Reviewing a nanobody interface on a thioredoxin-like fold domain

The target is a thioredoxin-like fold domain-containing protein from a Chloroflexota bacterium, and the site on it sets a mixed chemical problem. Much of the surface is greasy, formed by aliphatic side chains from helices, strands and loops. One loop also exposes backbone that wants hydrogen-bonding partners, and several basic residues sit around the patch. A binder has to cover the apolar surface without stranding polar groups, and to meet positive charge with something suitable. The binder here is a nanobody. Its structures and its outcomes alike are computed, not measured: every verdict on binding below is a prediction, read from how a model rates the interface.

Target sequence: MIQIKILSYKSPQRYAVRRTLTAAQNELQKTCPAMAVEVSEVKQLSEMLTYTPVVILPSLVINEKLVCIGRFPRKDEVITWLQEAMTRQD

Starting nanobody sequence: QVQLQESGGGLVQPGGSLRLSCIASGRTSSLFTVGWFRQVPGKERTFVSGINLYYGSTYYVNSVKGRFTISRDRAKNTVYLQMNSLKPEDTAVYYCAALDTEAEEDYWGQGTQVTVSS

Backbone model:
């Protein structure tokens, strides 16, 4: 189960990031149908600080790794990050 | 209600140094984070370095670690980015951004051009 956390105070930012995540998941599902992803949102500063000491928003965390800082991710980046997350040997 | 003003950009030879300044004015008391981003034409704006104004913590992307240093002068409401050992790949427009935790808003400056010639 890949855990994705969207860090943002603002609903429009979180929605835009979710749209990109959904598009990436839909494309990957064609070749990786067993991929399982859980997306959650972090809206409180105190919780954001558990992922980064320098909070700049929006940001994206995948499996505890801060992958995108202070900007919206692109679909191709998300595909790459999800592929990397699936190949980890745990 | 917060204005950010960058300065210190310019033309420099490879291996040279520049210091960027980000001066904050307006309701600055609730600013929590200041960060530097850069943008090359045709590409998205990307994070370079940031400083947590409350705890003093700093963060750098790997491509600038050891070459760039972020710092602040509380009395002047100014955050600096000292850029040493500059490379042509550092050429970009540099922006400062600040997060205001009370307003839950971020603010951006107008940008300053940094050019590292061949």
């Amino acid at each position: 189960m890949i855990q994705i956390k969207i860090l943002s105070y603002k609903s429009p930012q979180r929605y835009a990031v979710r749209r990109t995540l959904t598009a990436a998941q839909n494309e990957l599902q064609k070749t990786c149908p067993a991929m399982a992803v859980e997306v959650s949102e972090v809206k409180q500063l105190s919780e954001m600080l558990t992922y980064t000491p320098v909070v700049i928003l929006p940001s994206l965390v995948i499996n505890e790794k801060l992958v995108c800082i202070g900007r919206f991710p692109r679909k191709d980046e998300v595909i790459t990050w999800l592929q990397e997350a699936m190949t980890r040997q745990d | 209600q917060v204005q950010l003003q960058e300065s210190g950009g310019g033309l420099v030879q490879p291996g040279g140094s520049l210091r960027l300044s980000c001066i904050a004015s307006g309701r600055t008391s609730s600013l929590f984070t200041v960060g530097w981003f850069r943008q090359v034409p045709g590409k998205e704006r990307t994070f370079v370095s940031g400083i947590n104004l409350y705890y003093g913590s700093t963060y750098y992307v790997n491509s600038v670690k050891g070459r760039f240093t972020i710092s602040r002068d509380r009395a002047k409401n100014t955050v600096y980015l000292q850029m040493n050992s500059l490379k042509p790949e550092d050429t970009a427009v540099y922006y400062c951004a600040a997060l205001d935790t009370e307003a839950e808003e971020d603010y951006w400056g107008q940008g300053t051009q940094v050019t590292v010639s061949s």

Numbering runs sequentially along each chain. On the target, Leu45 and Leu49 lie in a helix, Leu66 and Ile69 in strands, and Pro53 to Leu57 in a loop; Lys10, Arg71 and Arg74 supply positive charge. In the starting model, the binder's CDR1 residues Phe32 and Thr33 cover the helix and the loop, CDR2 lies along the loop, CDR3 reaches target Tyr9 and Lys10, and framework Glu44 pairs with both arginines. This design is the first baseline, and each mutant is judged against the best design so far.

Binding to the target is what is examined for the Tyr55Phe mutant, and the predicted result is parity with the baseline. Residue 55 is in CDR2, where the tyrosine only grazes target Leu49, and the phenylalanine does the same. The mutation removes a hydroxyl that has no recorded role at the interface, which probably explains the lack of change. The baseline stays as it is.

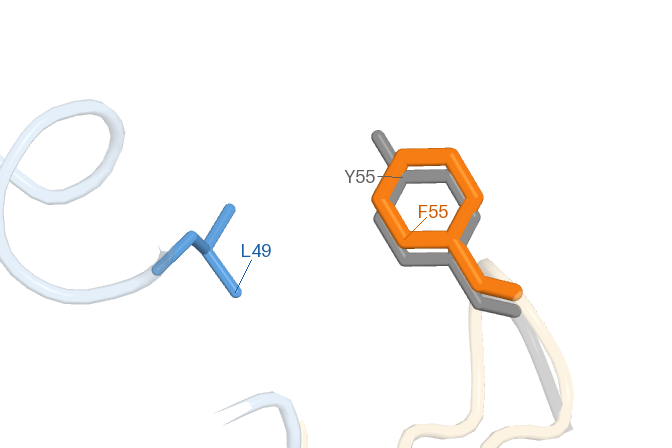
Tyr55Phe in close-up, with the old side chain gray, the new one orange and target Leu49 blue. These views use one predicted model apiece and draw its polar contacts as dashes; some don't hold up in repeat predictions, and the text doesn't count them.

The Glu105Lys mutant, set against the baseline, is a weaker predicted binder of the target. Glu105, in CDR3, forms a salt bridge with target Lys10. The lysine that replaces it has only marginal contact there, while framework Phe37 picks up target Ile69. The likely reason is charge: an attraction becomes a meeting of two positive groups. The mutation is not kept.

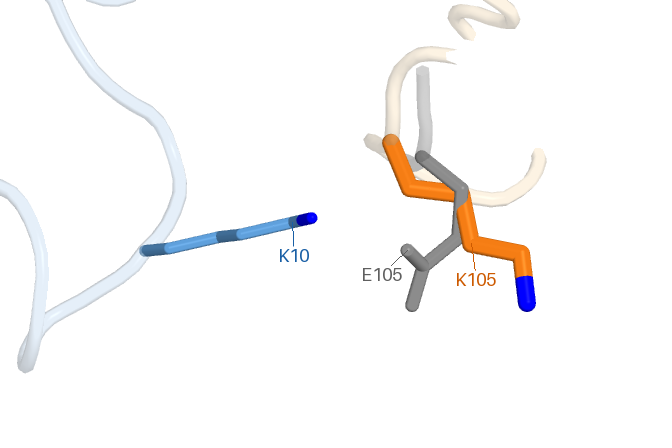
Glu105Lys in close-up, with target Lys10.

Leu99Ala/Asp106Gln yields a binder that, compared to the baseline, is predicted to grip the target more firmly. Both residues are in CDR3. Leu99 covers target Tyr9 and Val55, and the alanine keeps only a light touch on Val55. Asp106 sits loosely near Lys10 and Leu57, whereas the glutamine side chain hydrogen-bonds to the backbone of Leu57. That new bond may outweigh the lost apolar contact, though the pair is not separated here. Glu105 also loses its salt bridge in this model. The double mutant becomes the baseline.

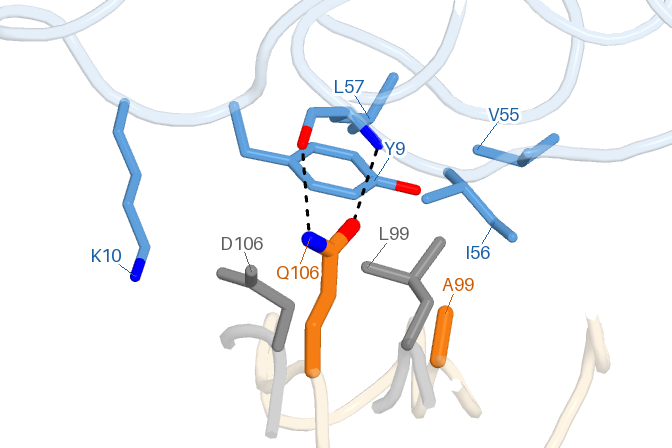
Leu99Ala/Asp106Gln in close-up, with target Tyr9, Lys10, Val55, Ile56 and Leu57.

Following Thr101Val, the binder is predicted to bind the target as strongly as before. Thr101 is a CDR3 residue lying against target Leu45, and valine touches the same leucine more lightly. The two side chains are similar in size, so a small effect is unsurprising. Threonine remains in the baseline.

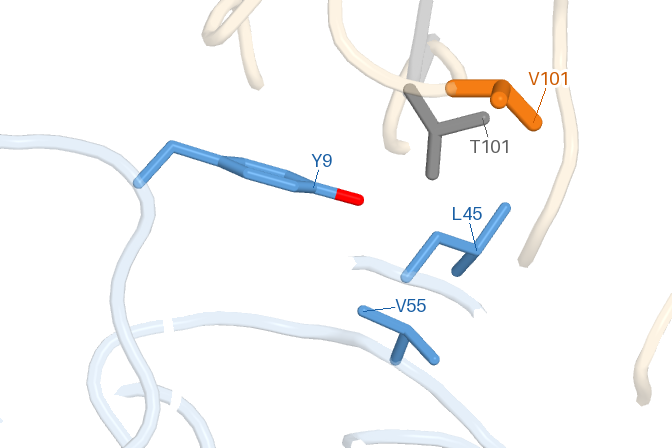
Thr101Val in close-up, with target Tyr9, Leu45 and Val55.

According to the structural model, Tyr59Leu increases binding to the target. In CDR2, Tyr59 spreads over target Pro53, Val54, Leu66 and Ile69; the leucine keeps only Val54, while neighboring Ser57 regains Pro53. The contacts shrink, so they do not explain the gain. One possibility is that a compact, wholly apolar side chain suits this greasy spot better than a large one carrying a hydroxyl. Leu59 joins the baseline.

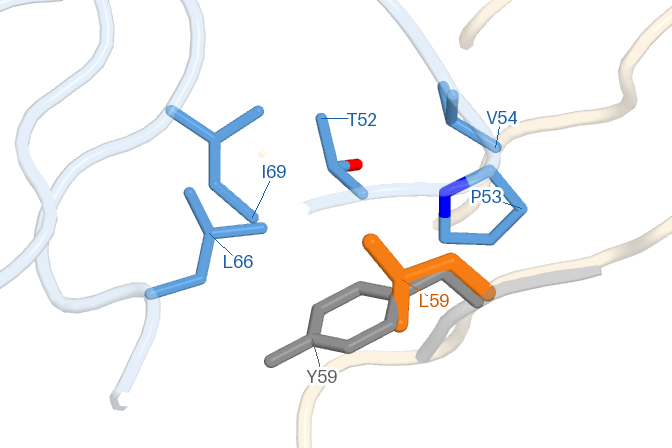
Tyr59Leu in close-up, with target Thr52, Pro53, Val54, Leu66 and Ile69.

Binding to the target is again what is examined for the Thr33Ser/Thr58Ala mutant, and the predicted result is parity with the baseline. In CDR1, Thr33 rests against target Val54, Val55 and Ile56, and its side chain hydrogen-bonds to the backbone of Val55. Serine, which also has a hydroxyl, preserves all of this. In CDR2, Thr58 has a glancing contact with Pro53 and Val54 that alanine gives up, apparently at little cost. Neither mutation is carried forward.

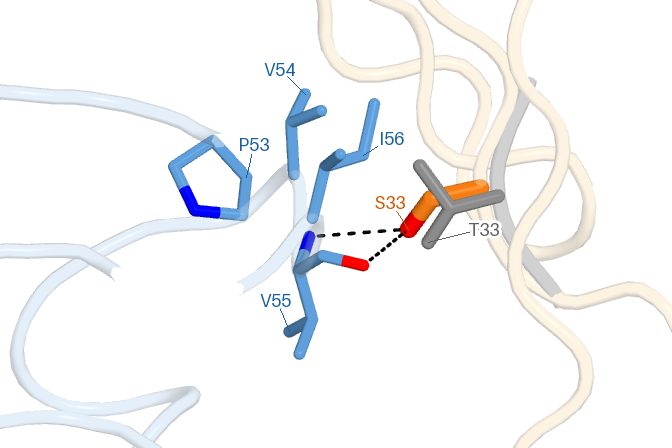
Thr33Ser in close-up, with target Pro53, Val54, Val55 and Ile56.

The Gly35Arg/Glu104Asp mutant, set against the baseline, is a far weaker predicted binder of the target. Gly35, in CDR1, sits lightly by target Ile56, and Glu104, in CDR3, lies against Tyr9. The model cannot place the mutant reliably, so its contacts offer no explanation. A large charged side chain replacing glycine near an apolar residue is a plausible cause, but the two changes are not tested apart. The baseline stands.

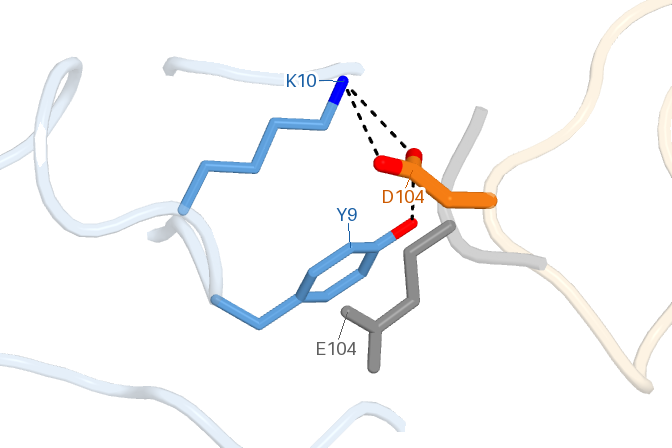
Glu104Asp in close-up, with target Tyr9 and Lys10.

Ala103Glu yields a binder that, compared to the baseline, is predicted to grip the target just as firmly. This CDR3 position has no lasting contact with the target before or after the mutation, so the added negative charge seems to have nothing nearby to act on. Alanine is retained.

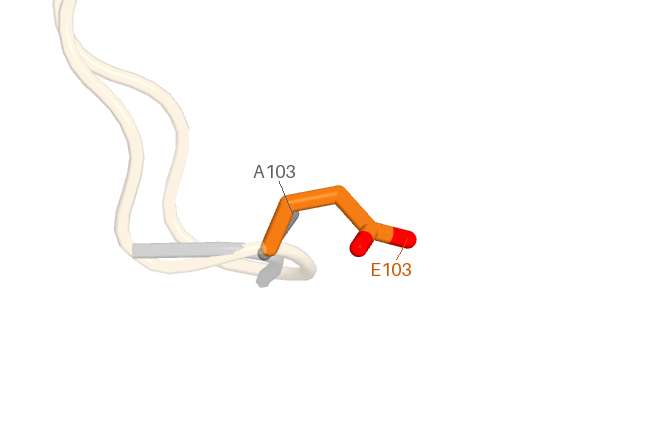
Ala103Glu in close-up, with no target residue near enough to be drawn.

Following Phe32Lys/Thr33Arg, the binder is predicted to bind the target far more weakly. Phe32 covers target Leu45 and Leu49, and the lysine holds neither. Arg33 still rests against Val54 and Val55 but loses Ile56 and the hydrogen bond to the backbone of Val55. The whole binder also shifts, and Glu44 loses its salt bridge with Arg74. Placing two positive charges on an apolar surface is the probable fault, with the share of each unknown. The baseline is unchanged.

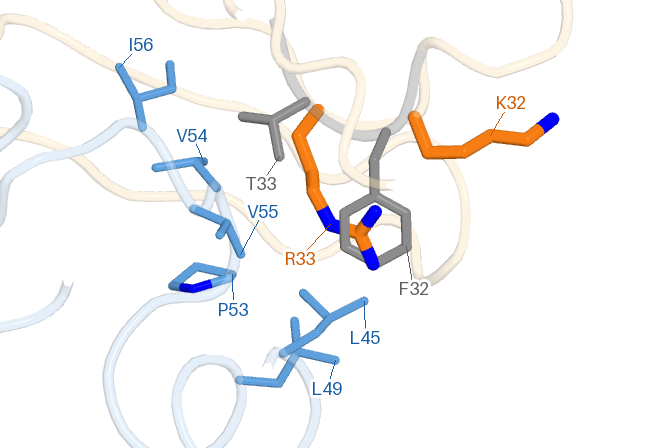
Phe32Lys/Thr33Arg in close-up, with target Leu45, Leu49, Pro53, Val54, Val55 and Ile56.

According to the structural model, Thr33Ile/Asn52Gln decreases binding to the target. Ile33 keeps the apolar contacts of Thr33 but, having no hydroxyl, cannot make the hydrogen bond to Val55. In CDR2, Gln52 retains the side-chain hydrogen bond of Asn52 to the backbone of Pro53 and adds contact with that proline. Phe32 loses Leu45, and Ser57 loses Pro53. The missing bond at 33 is a reasonable suspect, not a proven one. Both original residues stay.

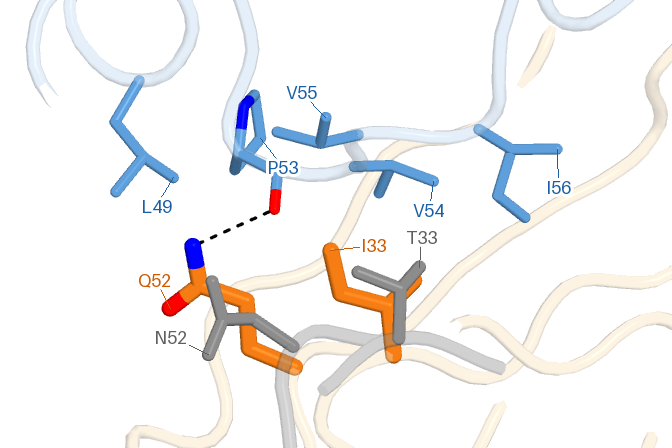
Thr33Ile/Asn52Gln in close-up, with target Leu49, Pro53, Val54, Val55 and Ile56.

Binding to the target is what is examined for the Gly50Pro/Tyr55Phe mutant, and the predicted result is a large loss relative to the baseline. Gly50, in CDR2, only brushes target Val54; proline presses against it, and Phe55 loses its slight contact with Leu49. Since Tyr55Phe alone is neutral in the starting design, Gly50Pro is the likelier culprit, perhaps because there is little room for a side chain here. The baseline keeps Gly50 and Tyr55.

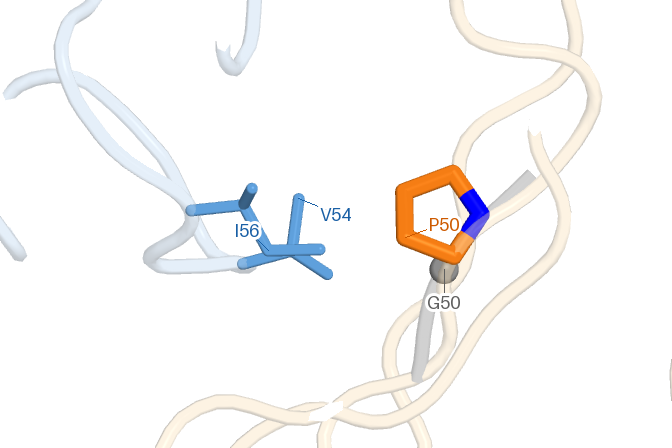
Gly50Pro in close-up, with target Val54 and Ile56.

The Gly50Glu/Thr101Gly mutant, set against the baseline, is a far weaker predicted binder of the target. Glutamate puts bulk and charge beside apolar Val54, while glycine at 101 removes the side chain that meets Leu45. Again the modelled placement is too uncertain for its contacts to be read. The size and charge at 50 may be to blame, but the pairing leaves this open. Neither mutation is adopted.

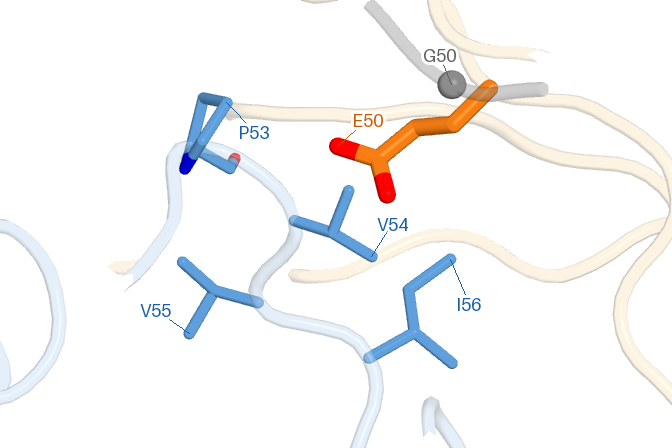
Gly50Glu in close-up, with target Pro53, Val54, Val55 and Ile56.

Leu59Ser yields a binder that, compared to the baseline, is predicted to grip the target less firmly. Serine still meets target Val54, as leucine does, but it is smaller and polar, so it probably covers the apolar surface less well. Leu59 stays in the baseline.

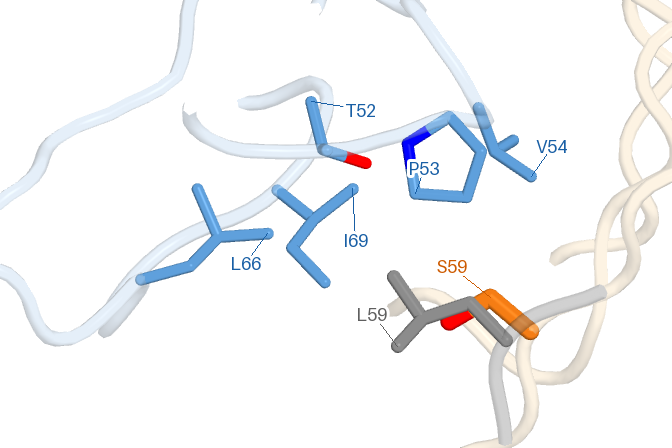
Leu59Ser in close-up, with target Thr52, Pro53, Val54, Leu66 and Ile69.

Following Leu59Tyr/Thr101Asp, the binder is predicted to bind the target more weakly. Tyr59 recovers its broad contact with Pro53, Val54, Leu66 and Ile69, and the backbone of Glu104 gains a hydrogen bond to Lys10, yet Ser57 loses Pro53. Asp101 still lies against Leu45, where a charge is poorly matched to an aliphatic side chain. Either mutation could contribute to the loss. The baseline holds.

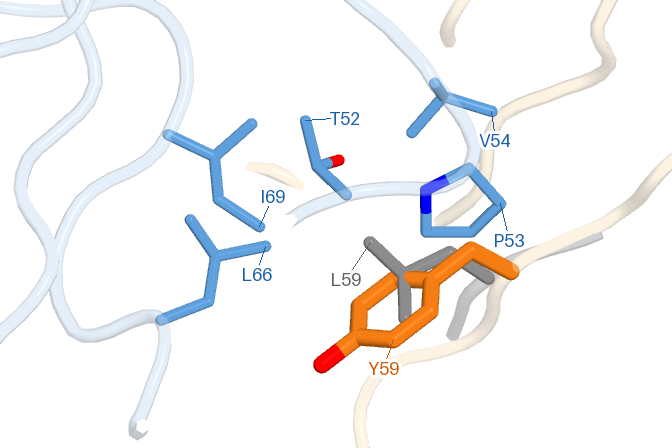
Leu59Tyr in close-up, with target Thr52, Pro53, Val54, Leu66 and Ile69.

According to the structural model, Glu104Tyr leaves binding to the target essentially unaffected. Both side chains lie against target Tyr9, one charged and the other aromatic, and Glu44 loses some contact with Arg71. The position seems tolerant of this exchange. Glu104 remains.

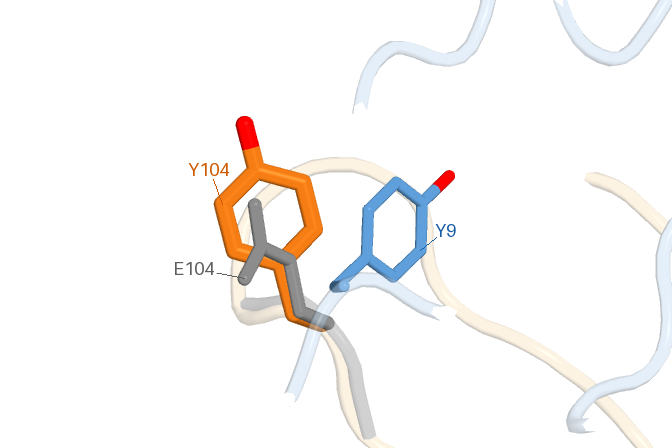
Glu104Tyr in close-up, with target Tyr9.

Binding to the target is what is examined for the Gly50Thr mutant, and the predicted result is a large loss relative to the baseline. Threonine gains contact with Val54, but the surroundings rearrange: Phe32 leaves Leu45 for Val55, Thr33 loses Val55, and framework Thr46 loses Arg71. Even a modest side chain at 50 appears to be too big. Glycine is kept.

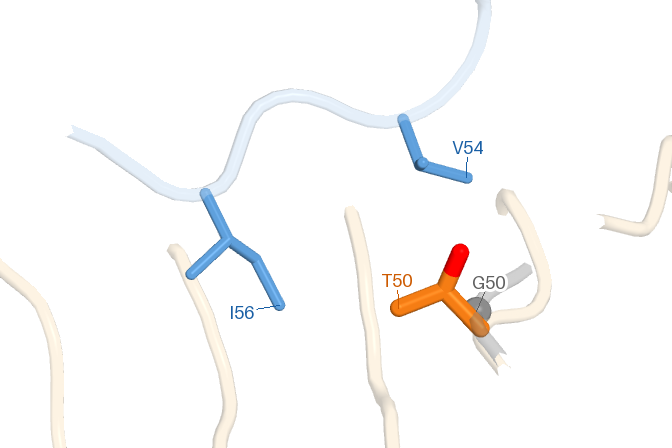
Gly50Thr in close-up, with target Val54 and Ile56.

The Ala99Leu/Thr101Val mutant, set against the baseline, is a stronger predicted binder of the target. Leu99 restores the original residue and its cover over Tyr9 and Val55, while Val101 maintains contact with Leu45. Thr101Val alone is neutral in an earlier baseline, so the larger apolar side chain at 99 may matter more, though the two could also act together. Both mutations enter the baseline.

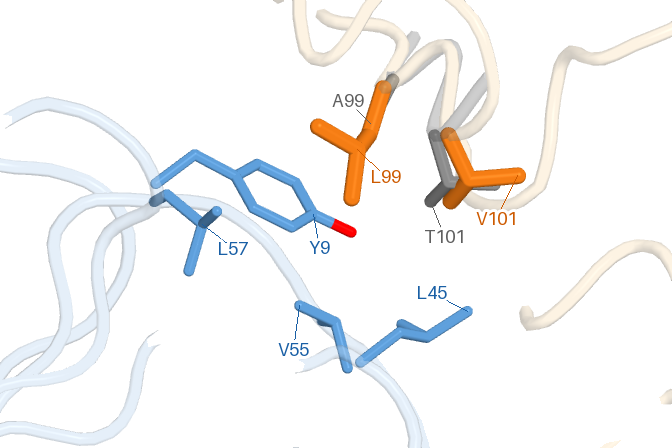
Ala99Leu/Thr101Val in close-up, with target Tyr9, Leu45, Val55 and Leu57.

Phe32Leu/Leu99Ala yields a binder that, compared to the baseline, is predicted to grip the target less firmly. Leu32 keeps Leu45 but loses Leu49, and Ala99 drops Tyr9 and only skims Val55, although framework Phe47 gains Val54. Both mutations trim apolar bulk, a likely reason for the loss, but their shares cannot be separated. The baseline is unchanged.

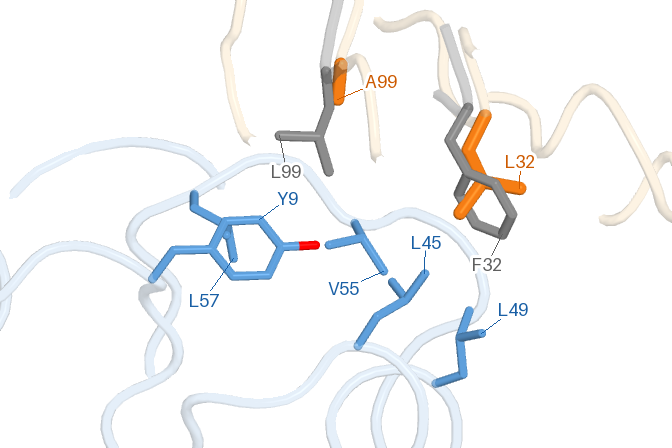
Phe32Leu/Leu99Ala in close-up, with target Tyr9, Leu45, Leu49, Val55 and Leu57.

The best design overall is therefore the Ala99Leu/Thr101Val mutant. It differs from the starting nanobody by Tyr59Leu, Thr101Val and Asp106Gln, and is predicted to bind far better than the start, with a confidently modelled interface.

Final nanobody sequence: QVQLQESGGGLVQPGGSLRLSCIASGRTSSLFTVGWFRQVPGKERTFVSGINLYYGSTLYVNSVKGRFTISRDRAKNTVYLQMNSLKPEDTAVYYCAALDVEAEEQYWGQGTQVTVSS

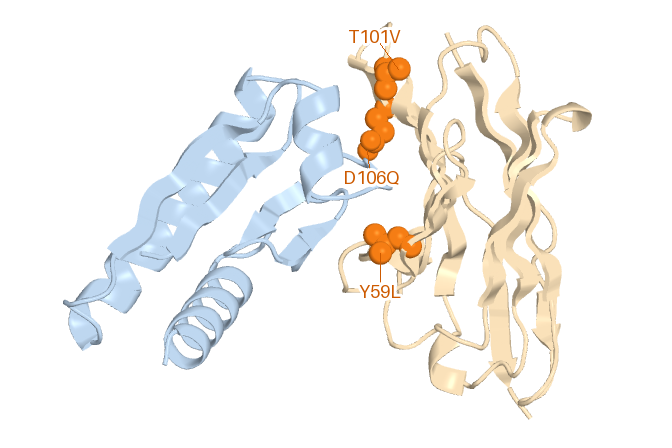
The whole final complex, with the target pale blue, the binder pale orange and the side chains that differ from the start shown as orange spheres.

What this target wants, as far as the predictions go, is an apolar core with a few well-placed polar contacts. At 32, they favor phenylalanine against Leu45 and Leu49; lysine and leucine both appear in weaker mutants, though never alone. At 33, they favor a small side chain with a hydroxyl that can reach the backbone of Val55: serine is tolerated, while isoleucine and arginine appear in losing pairs. At 59, leucine against Val54 is preferred. Serine is worse by itself, and tyrosine is worse when returned alongside Thr101Asp, despite touching more of the target.

In CDR3, leucine at 99 suits Tyr9 and Val55, with the caution that alanine there also belongs to a pair that gains. Valine at 101 is acceptable against Leu45, and aspartate is doubtful. Glutamine at 106 is worth keeping for its hydrogen bond to the backbone of Leu57, although its own effect is never isolated. A negative charge at 105 suits Lys10, and lysine there is best avoided. Glu44 answers Arg71 and Arg74 in the final model, but no mutation tests it directly.

The clearest warning concerns Gly50: proline, glutamate and threonine all accompany large predicted losses, and threonine does so alone. The predictions favor leaving that glycine untouched, and treating Gly35 with similar care on thinner evidence. Positions 55 and 103 offer little to gain from the changes tried. Extra contact is not a reliable guide here; the fit and polarity of the side chain seem to matter more.